User: The target is a lysozyme inhibitor from Paracoccus: MMRLACLILACAALAGPGQAQTTLTLPLGGATLAEVTYLCDRGALIEVDYLNAGDNRLALLPIEGEQRIFVNVLAASGARYVSGEYEWWSKGRSATLTNAMDPAASQSCIQTD

The starting design is a 70-residue minibinder: SRTRPLGPNEPLKFVFTISELRDLLRDAEEAGNEALVAILRKALEQNPPGKVTFEFKNGSIIEIEVKEDQ

Structure prediction before any mutation:
């Protein structure tokens, strides 16, 4: 489950001097979340969450055990998302995860749900 | 697969370091996503670390806790 993705300690969970809390109201009606499970050719089952709020399109998926947020970019087909050296490109029920710094580690994935 | 609107009763929560938030901002800038850029810049202007809450018109919430880099 996605709730265990954050490994890093809550050692600073208590609010100290200098902690700020701010609420910003977005001029958007709301957001949708699509939870999609993929089986990738390295044998991993991953859950990818697609968050859409107006034109803000994000994909959330694990990279090396840590949840990472990918930003949608323009694509001629399917939906392409980037996060640093990584690219998640979905089209239909298929998707690829590539790493520009390690092209040999690319994975092909297929939606299972 | 499951698609649902975010409801006001279950806020979506993220935890970022300052560096991770800046990396996301850079990705949004490169993508040309001006709406997301504006959102991320406002989050960074809150002088992290701290908590930034985004509230939508329907009352749903995204919370971002921003922590110092380690």

Where do they meet?

Reply: The binder's third strand pairs with the target's backbone along T22 to L26, and its first strand pairs with target L33 and E35. Binder F56 lies among target L26, L28, G30, A31 and A53, while the second strand and helices cover a largely hydrophobic surface including target L60, I69 and V71. All structures and binding outcomes here are computed estimates, and none has been measured.

User: In the first helix, binder L24 rests on target I69, while D27 touches target S83 and hydrogen-bonds to the G84 backbone. Does L24I with D27L do anything to binding?

Reply: Yes, it is predicted to weaken it greatly, so the starting design stays the incumbent. The mutant has no reliable pose. Leucine cannot make aspartate's side-chain hydrogen bond, and β-branched isoleucine may fit the helix less well, but either could be responsible.

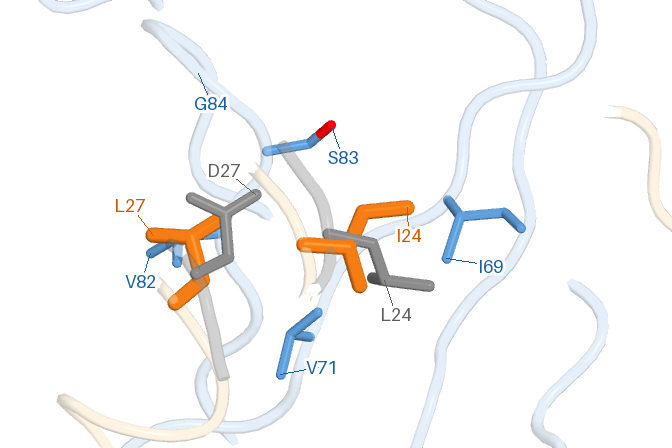
L24I and D27L near target I69, S83 and G84, with old side chains gray, new ones orange and target residues blue. Dashes in these pictures mark polar contacts in a single prediction; the text follows the consensus of the predictions, so the two can differ.

User: On the third strand, binder E55 pairs with the backbone of target L24 and L26, and F56 fills the patch beside target L28. Does E55G with F56V strengthen the binder's hold?

Reply: No, predicted binding gets weaker. G55 keeps the pairing, but V56 only grazes target L26, G29 and A31, and binder L36 loses its contacts. Valine is probably too small for the patch, and glycine may also loosen the strand.

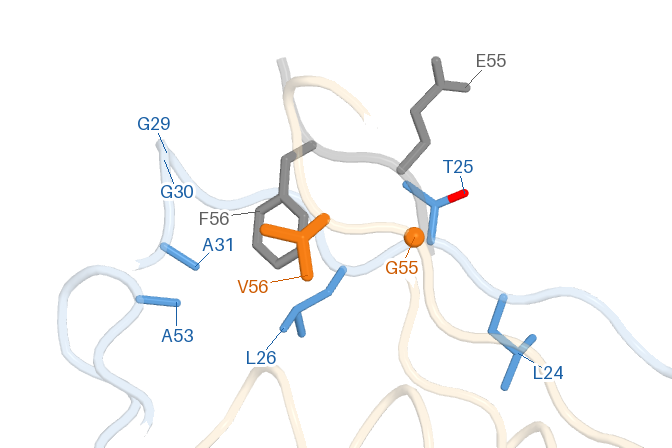
E55G and F56V beside target L24, L26, G29 and A31.

User: In the following loop, binder K57 touches and hydrogen-bonds to target L28, as N58 does to target G29. Evaluate K57A with N58M against the incumbent.

Reply: It probably matches the incumbent and is not kept. A57 makes backbone hydrogen bonds to target L28 and G29, and M58 leans on target G29 and G30. The backbone seems able to hold this loop without the original side chains.

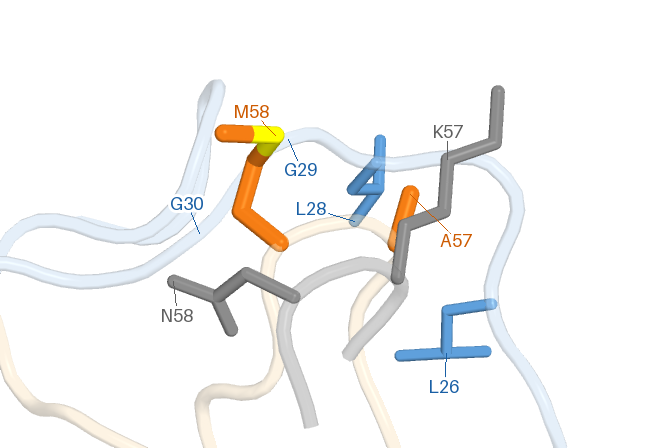
K57A and N58M beside target L28, G29 and G30.

User: Binder L36, in the second helix, touches target V71 and bonds through its backbone to target N56. Does L36A affect binding at all?

Reply: Yes, computed binding falls sharply, and no trustworthy pose emerges. Alanine keeps the same backbone, so the missing hydrophobic bulk is the likely cause, either against the target or within the binder's own core.

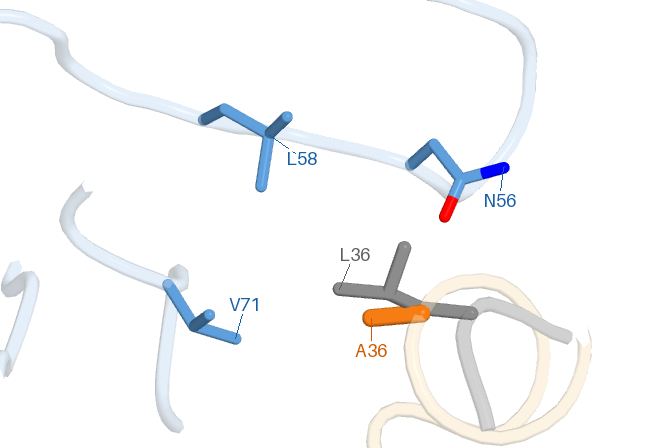
L36A with target N56, L58 and V71.

User: Binder R2, on the first strand, has backbone pairing and a salt bridge with target E35, and F56 sits against target L26 and L28. Does R2L with F56R tighten the hold?

Reply: No, binding is expected to be far weaker, and the binder cannot be placed with confidence. Leucine cannot form the salt bridge, and arginine would bring charge into a nonpolar patch. Their costs cannot be separated here.

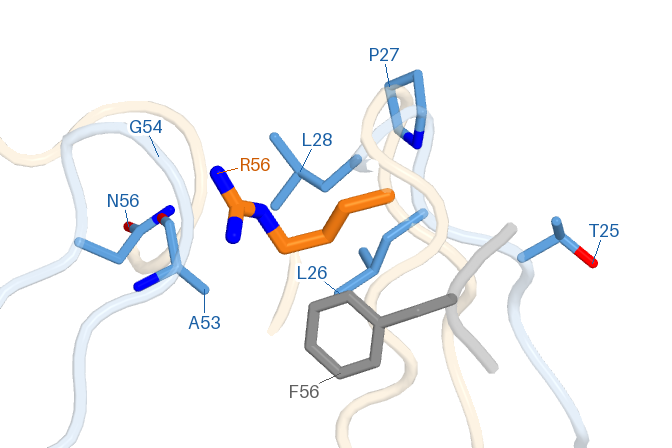
F56R laid onto the earlier design's pose, near target L26, L28 and A53.

User: Binder K51, on the third strand, pairs with target A20 and T22 and touches Q21. How does K51E compare when combined with F56T, at the patch around target L28?

Reply: It probably underperforms the incumbent. There is no dependable pose to read contacts from. Small, polar threonine plausibly covers the patch poorly, though the charge reversal may contribute.

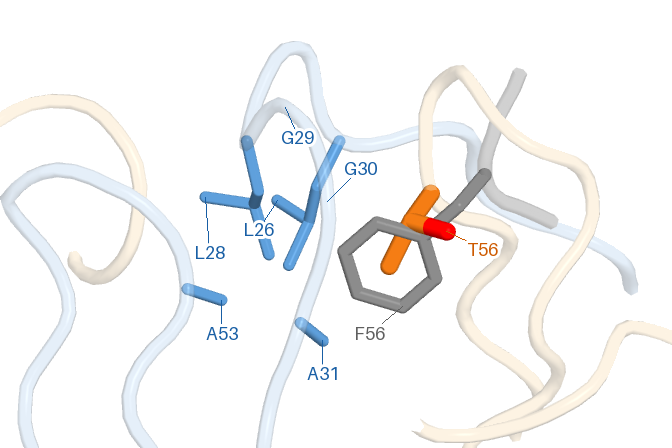
F56T among target L26, L28, A31 and A53.

User: Binder A31, in the first helix, only brushes target V71, N72 and V73. Does A31G do anything to binding?

Reply: Yes, it strengthens predicted binding, and this mutant becomes the incumbent. G31 just grazes target V73, and binder L6 loses its contact with target L33. These contacts do not explain the gain.

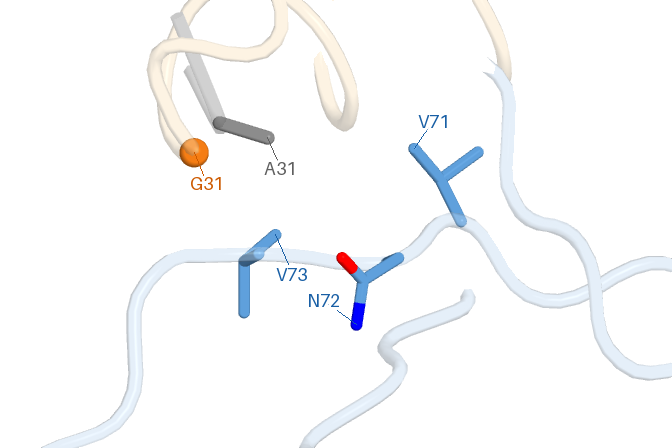
A31G near target V71, N72 and V73.

User: Binder E20 and D23, in the same helix, have no lasting contact with the target. Does E20Q with D23Q strengthen the hold?

Reply: Yes, modelled binding improves, and both mutations carry forward. Q23 rests on target G84, and Q20 lightly touches target E66. Binder F14, E30 and I39 gain contacts, while L12, L36 and F54 lose some. Removing negative charge near target E66 may help, as may glutamine's greater helix preference over aspartate, but neither mutation is tested alone.

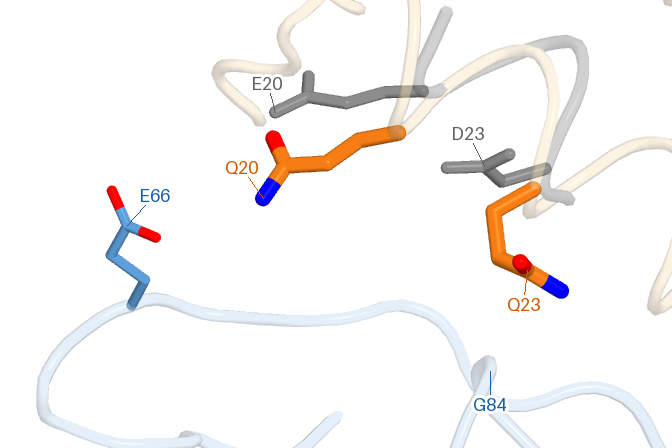
E20Q and D23Q with target E66 and G84.

User: At the binder's N terminus, S1 touches target V36 and hydrogen-bonds through its backbone to D113. Binder K57 pairs with target L28 and lies against L28 and G29. Evaluate S1R with K57S.

Reply: It probably falls far short of the incumbent. R1 finds no stable partner, whereas S57 keeps the pairing and adds a side-chain hydrogen bond to the target L28 backbone. Since an earlier mutant tolerates losing K57, the detached terminus is the likelier cause, though that is an inference.

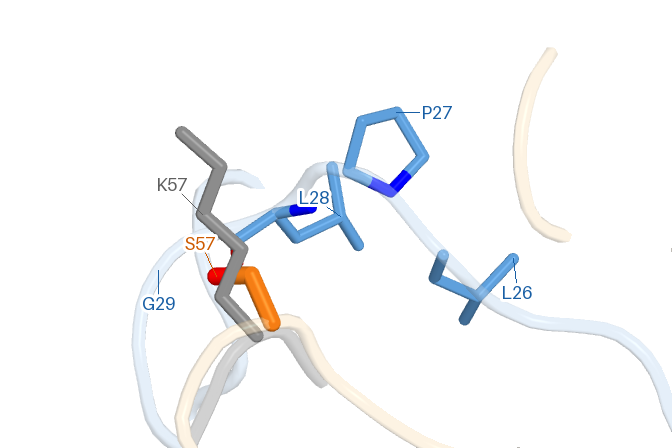
K57S beside target P27, L28 and G29.

User: Binder K42, in the second helix, now only skims target L24. On the third strand, T53 pairs with target T22 and L24 and touches T23. Does K42R with T53R change binding?

Reply: Yes, it is predicted to strengthen it, giving a new incumbent. R42 settles onto target L24, and R53 keeps the old contacts while reaching target Q21. Binder F16 gains target L60 and Q67, although F14 and Q23 give up contacts. The long arginines may cover the target's edge strand better while leaving their charges exposed, but the credit belongs to the pair.

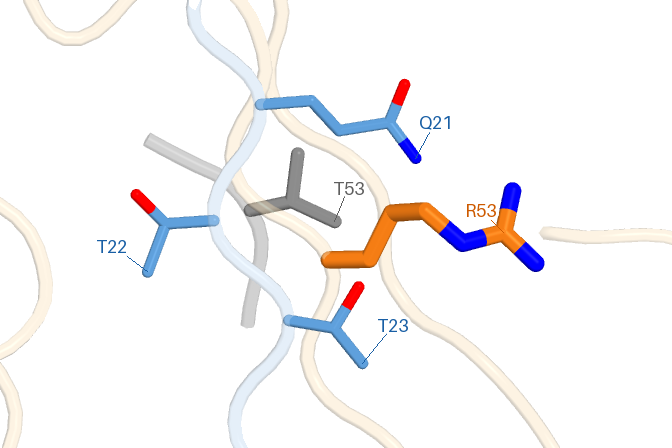
T53R against target Q21, T22 and T23.

User: Binder E30 and E34, in the first and second helices, make no persistent target contact. Does E30R with E34S improve the hold?

Reply: No, computed binding stays roughly where it is, so the incumbent stands. R30 just brushes target V82 and G84, and S34 remains free, probably too peripheral to matter. A salt bridge from binder R2 to target E35 reappears without a net benefit.

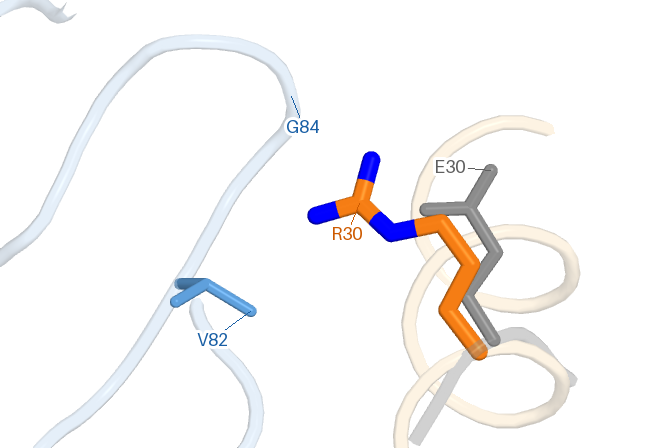
E30R near target V82 and G84.

User: Binder R42 lies on target L24, and I62, on the fourth strand, touches target L51. How does R42F with I62L compare?

Reply: It probably underperforms by a wide margin. F42 shifts to target T22, L62 loses steady contact, and binder F16 leaves target L60 and Q67. Both new residues are hydrophobic, so shape may matter more here than greasiness.

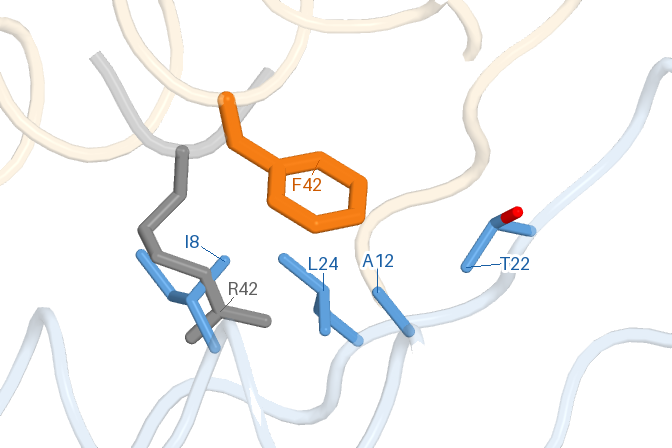
R42F near target T22 and L24, with the old binder laid onto the new pose.

User: Binder F14, on the second strand, contacts target L60, and I62 contacts target L51. Does F14V with I62F affect binding?

Reply: Yes, predicted binding is much weaker. V14 touches target I69 instead, F62 spans target L51 and L58, and binder F16 also loses target L60. Moving the aromatic bulk may disturb the fit over L60, despite new contacts from the helices.

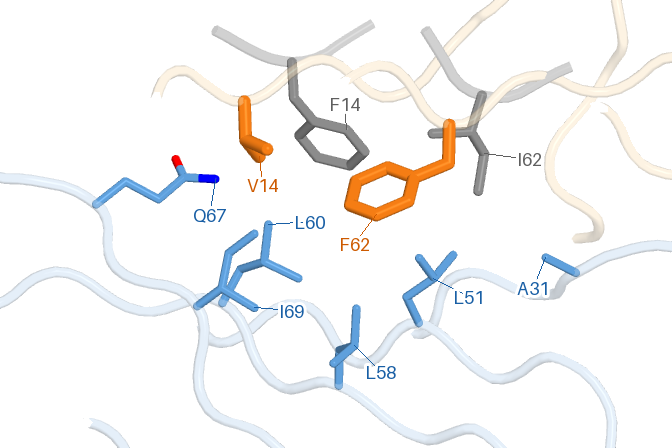
F14V and I62F among target L51, L58, L60 and I69.

User: Binder K51 pairs with target A20 and T22, and F56 still occupies the patch around target L28. Does K51R with F56M strengthen the hold?

Reply: No, modelled binding drops steeply. R51 loses the pairing and only grazes target Q21, while M56 keeps most of the patch but misses target G30. A frayed strand end, the loss of the flat ring, or both could account for it.

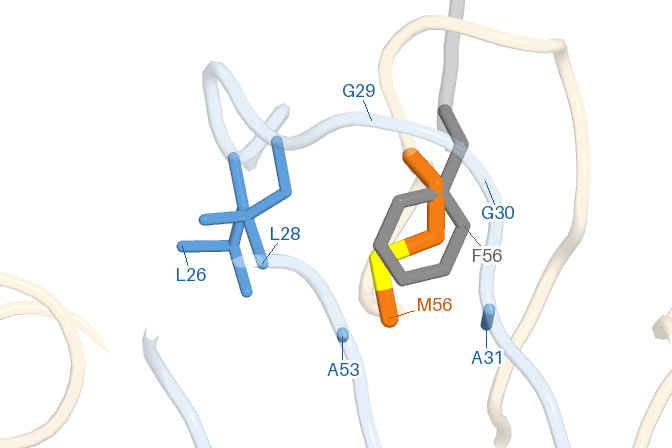
F56M among target L26, L28, G30, A31 and A53.

User: Binder Q20 now hydrogen-bonds to the target Q67 backbone, and D27 holds target S83 and G84. Evaluate Q20Y with D27S.

Reply: It probably does far worse than the incumbent. Y20 lies against target R68 and bonds to the I69 backbone, while S27 touches target V71 instead of its old partners. Binder F16 loses target L60 and Q67. The new contacts apparently fail to replace the helix's former polar anchors.

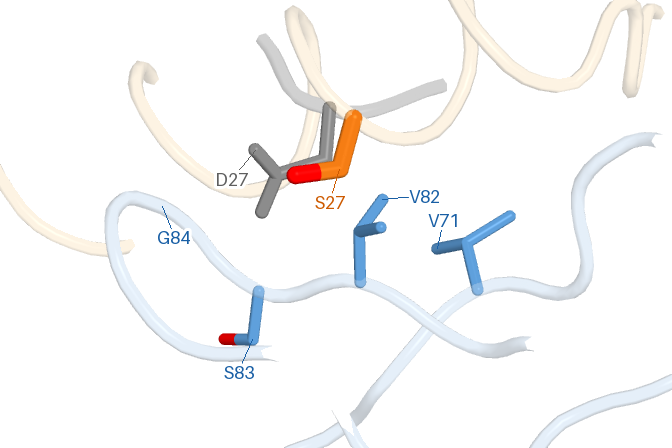
D27S with target V71, S83 and G84.

User: Binder I62 rests on target L51. Does I62F alone do anything to binding?

Reply: Yes, it is expected to weaken it greatly. F62 moves to target L58, binder F16 loses target L60 and Q67, and binder Q20 loses its hydrogen bond. This mutation is therefore costly even without F14V. With the leucine mutant also faring poorly, isoleucine's β-branched shape may be what suits the surrounding packing.

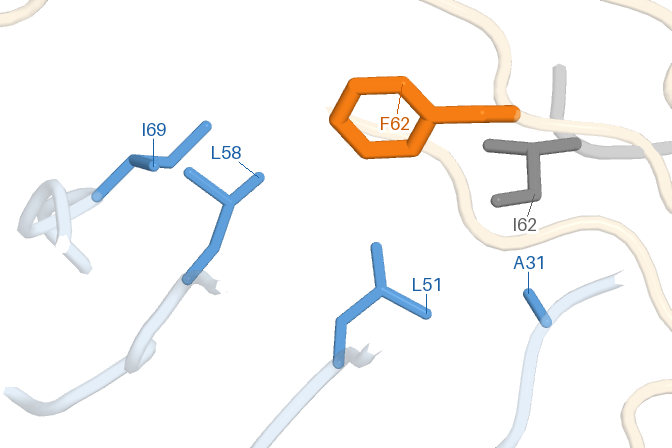
I62F near target L51, L58 and I69.

User: Binder N33, in the loop between the helices, hydrogen-bonds to the target N72 backbone. Does N33A strengthen the hold?

Reply: No, predicted binding is about the same, and the mutation is not kept. A33 touches target N56, and binder F14 gains contacts as F16 and Q20 lose some. The asparagine's hydrogen bond seems dispensable, or is offset by the repacking.

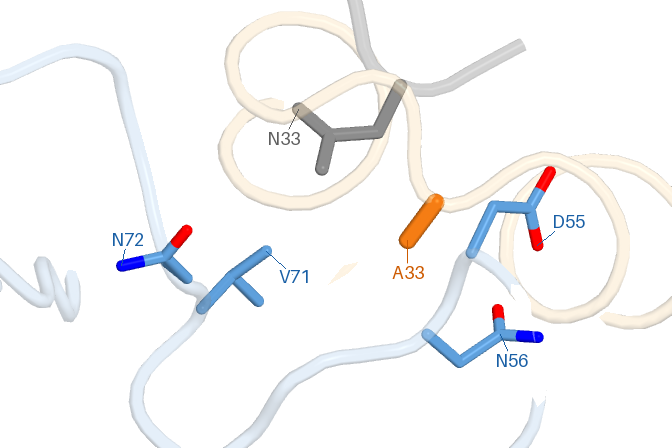
N33A near target N56 and N72.

User: Which design comes out best overall?

Reply: The one carrying E20Q, D23Q, A31G, K42R and T53R: SRTRPLGPNEPLKFVFTISQLRQLLRDAEEGGNEALVAILRRALEQNPPGKVRFEFKNGSIIEIEVKEDQ

Its interface is modelled with confidence, and it is predicted to bind far better than the start.

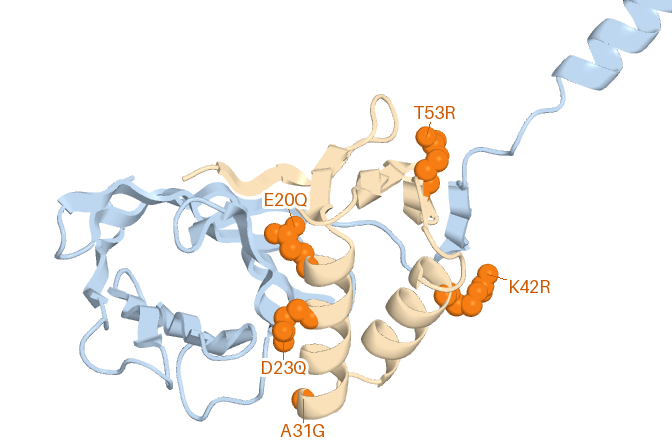
The final complex, with the target pale blue, the binder pale orange and side chains that differ from the start as orange spheres.

User: What does this target want from a binder?

Reply: The predictions favor backbone pairing along target A20 to G29 and A31 to E35, around closely fitted hydrophobic side chains. In the binder, that means phenylalanine at 56, isoleucine at 62, leucine at 36, and the F14 and F16 rings over target L60. Single mutations support L36 and I62. Every F56 replacement fares worse, but always alongside another mutation.

Around that core, they favor arginines at binder 42 and 53, neutral glutamines at 20 and 23, glycine at 31, and keeping S1, D27 and K51. Binder positions 30, 33, 34, 57 and 58 tolerate some change. The predictions argue against shrinking or charging the hydrophobic anchors, enlarging position 62, and loosening the ends of the paired strands.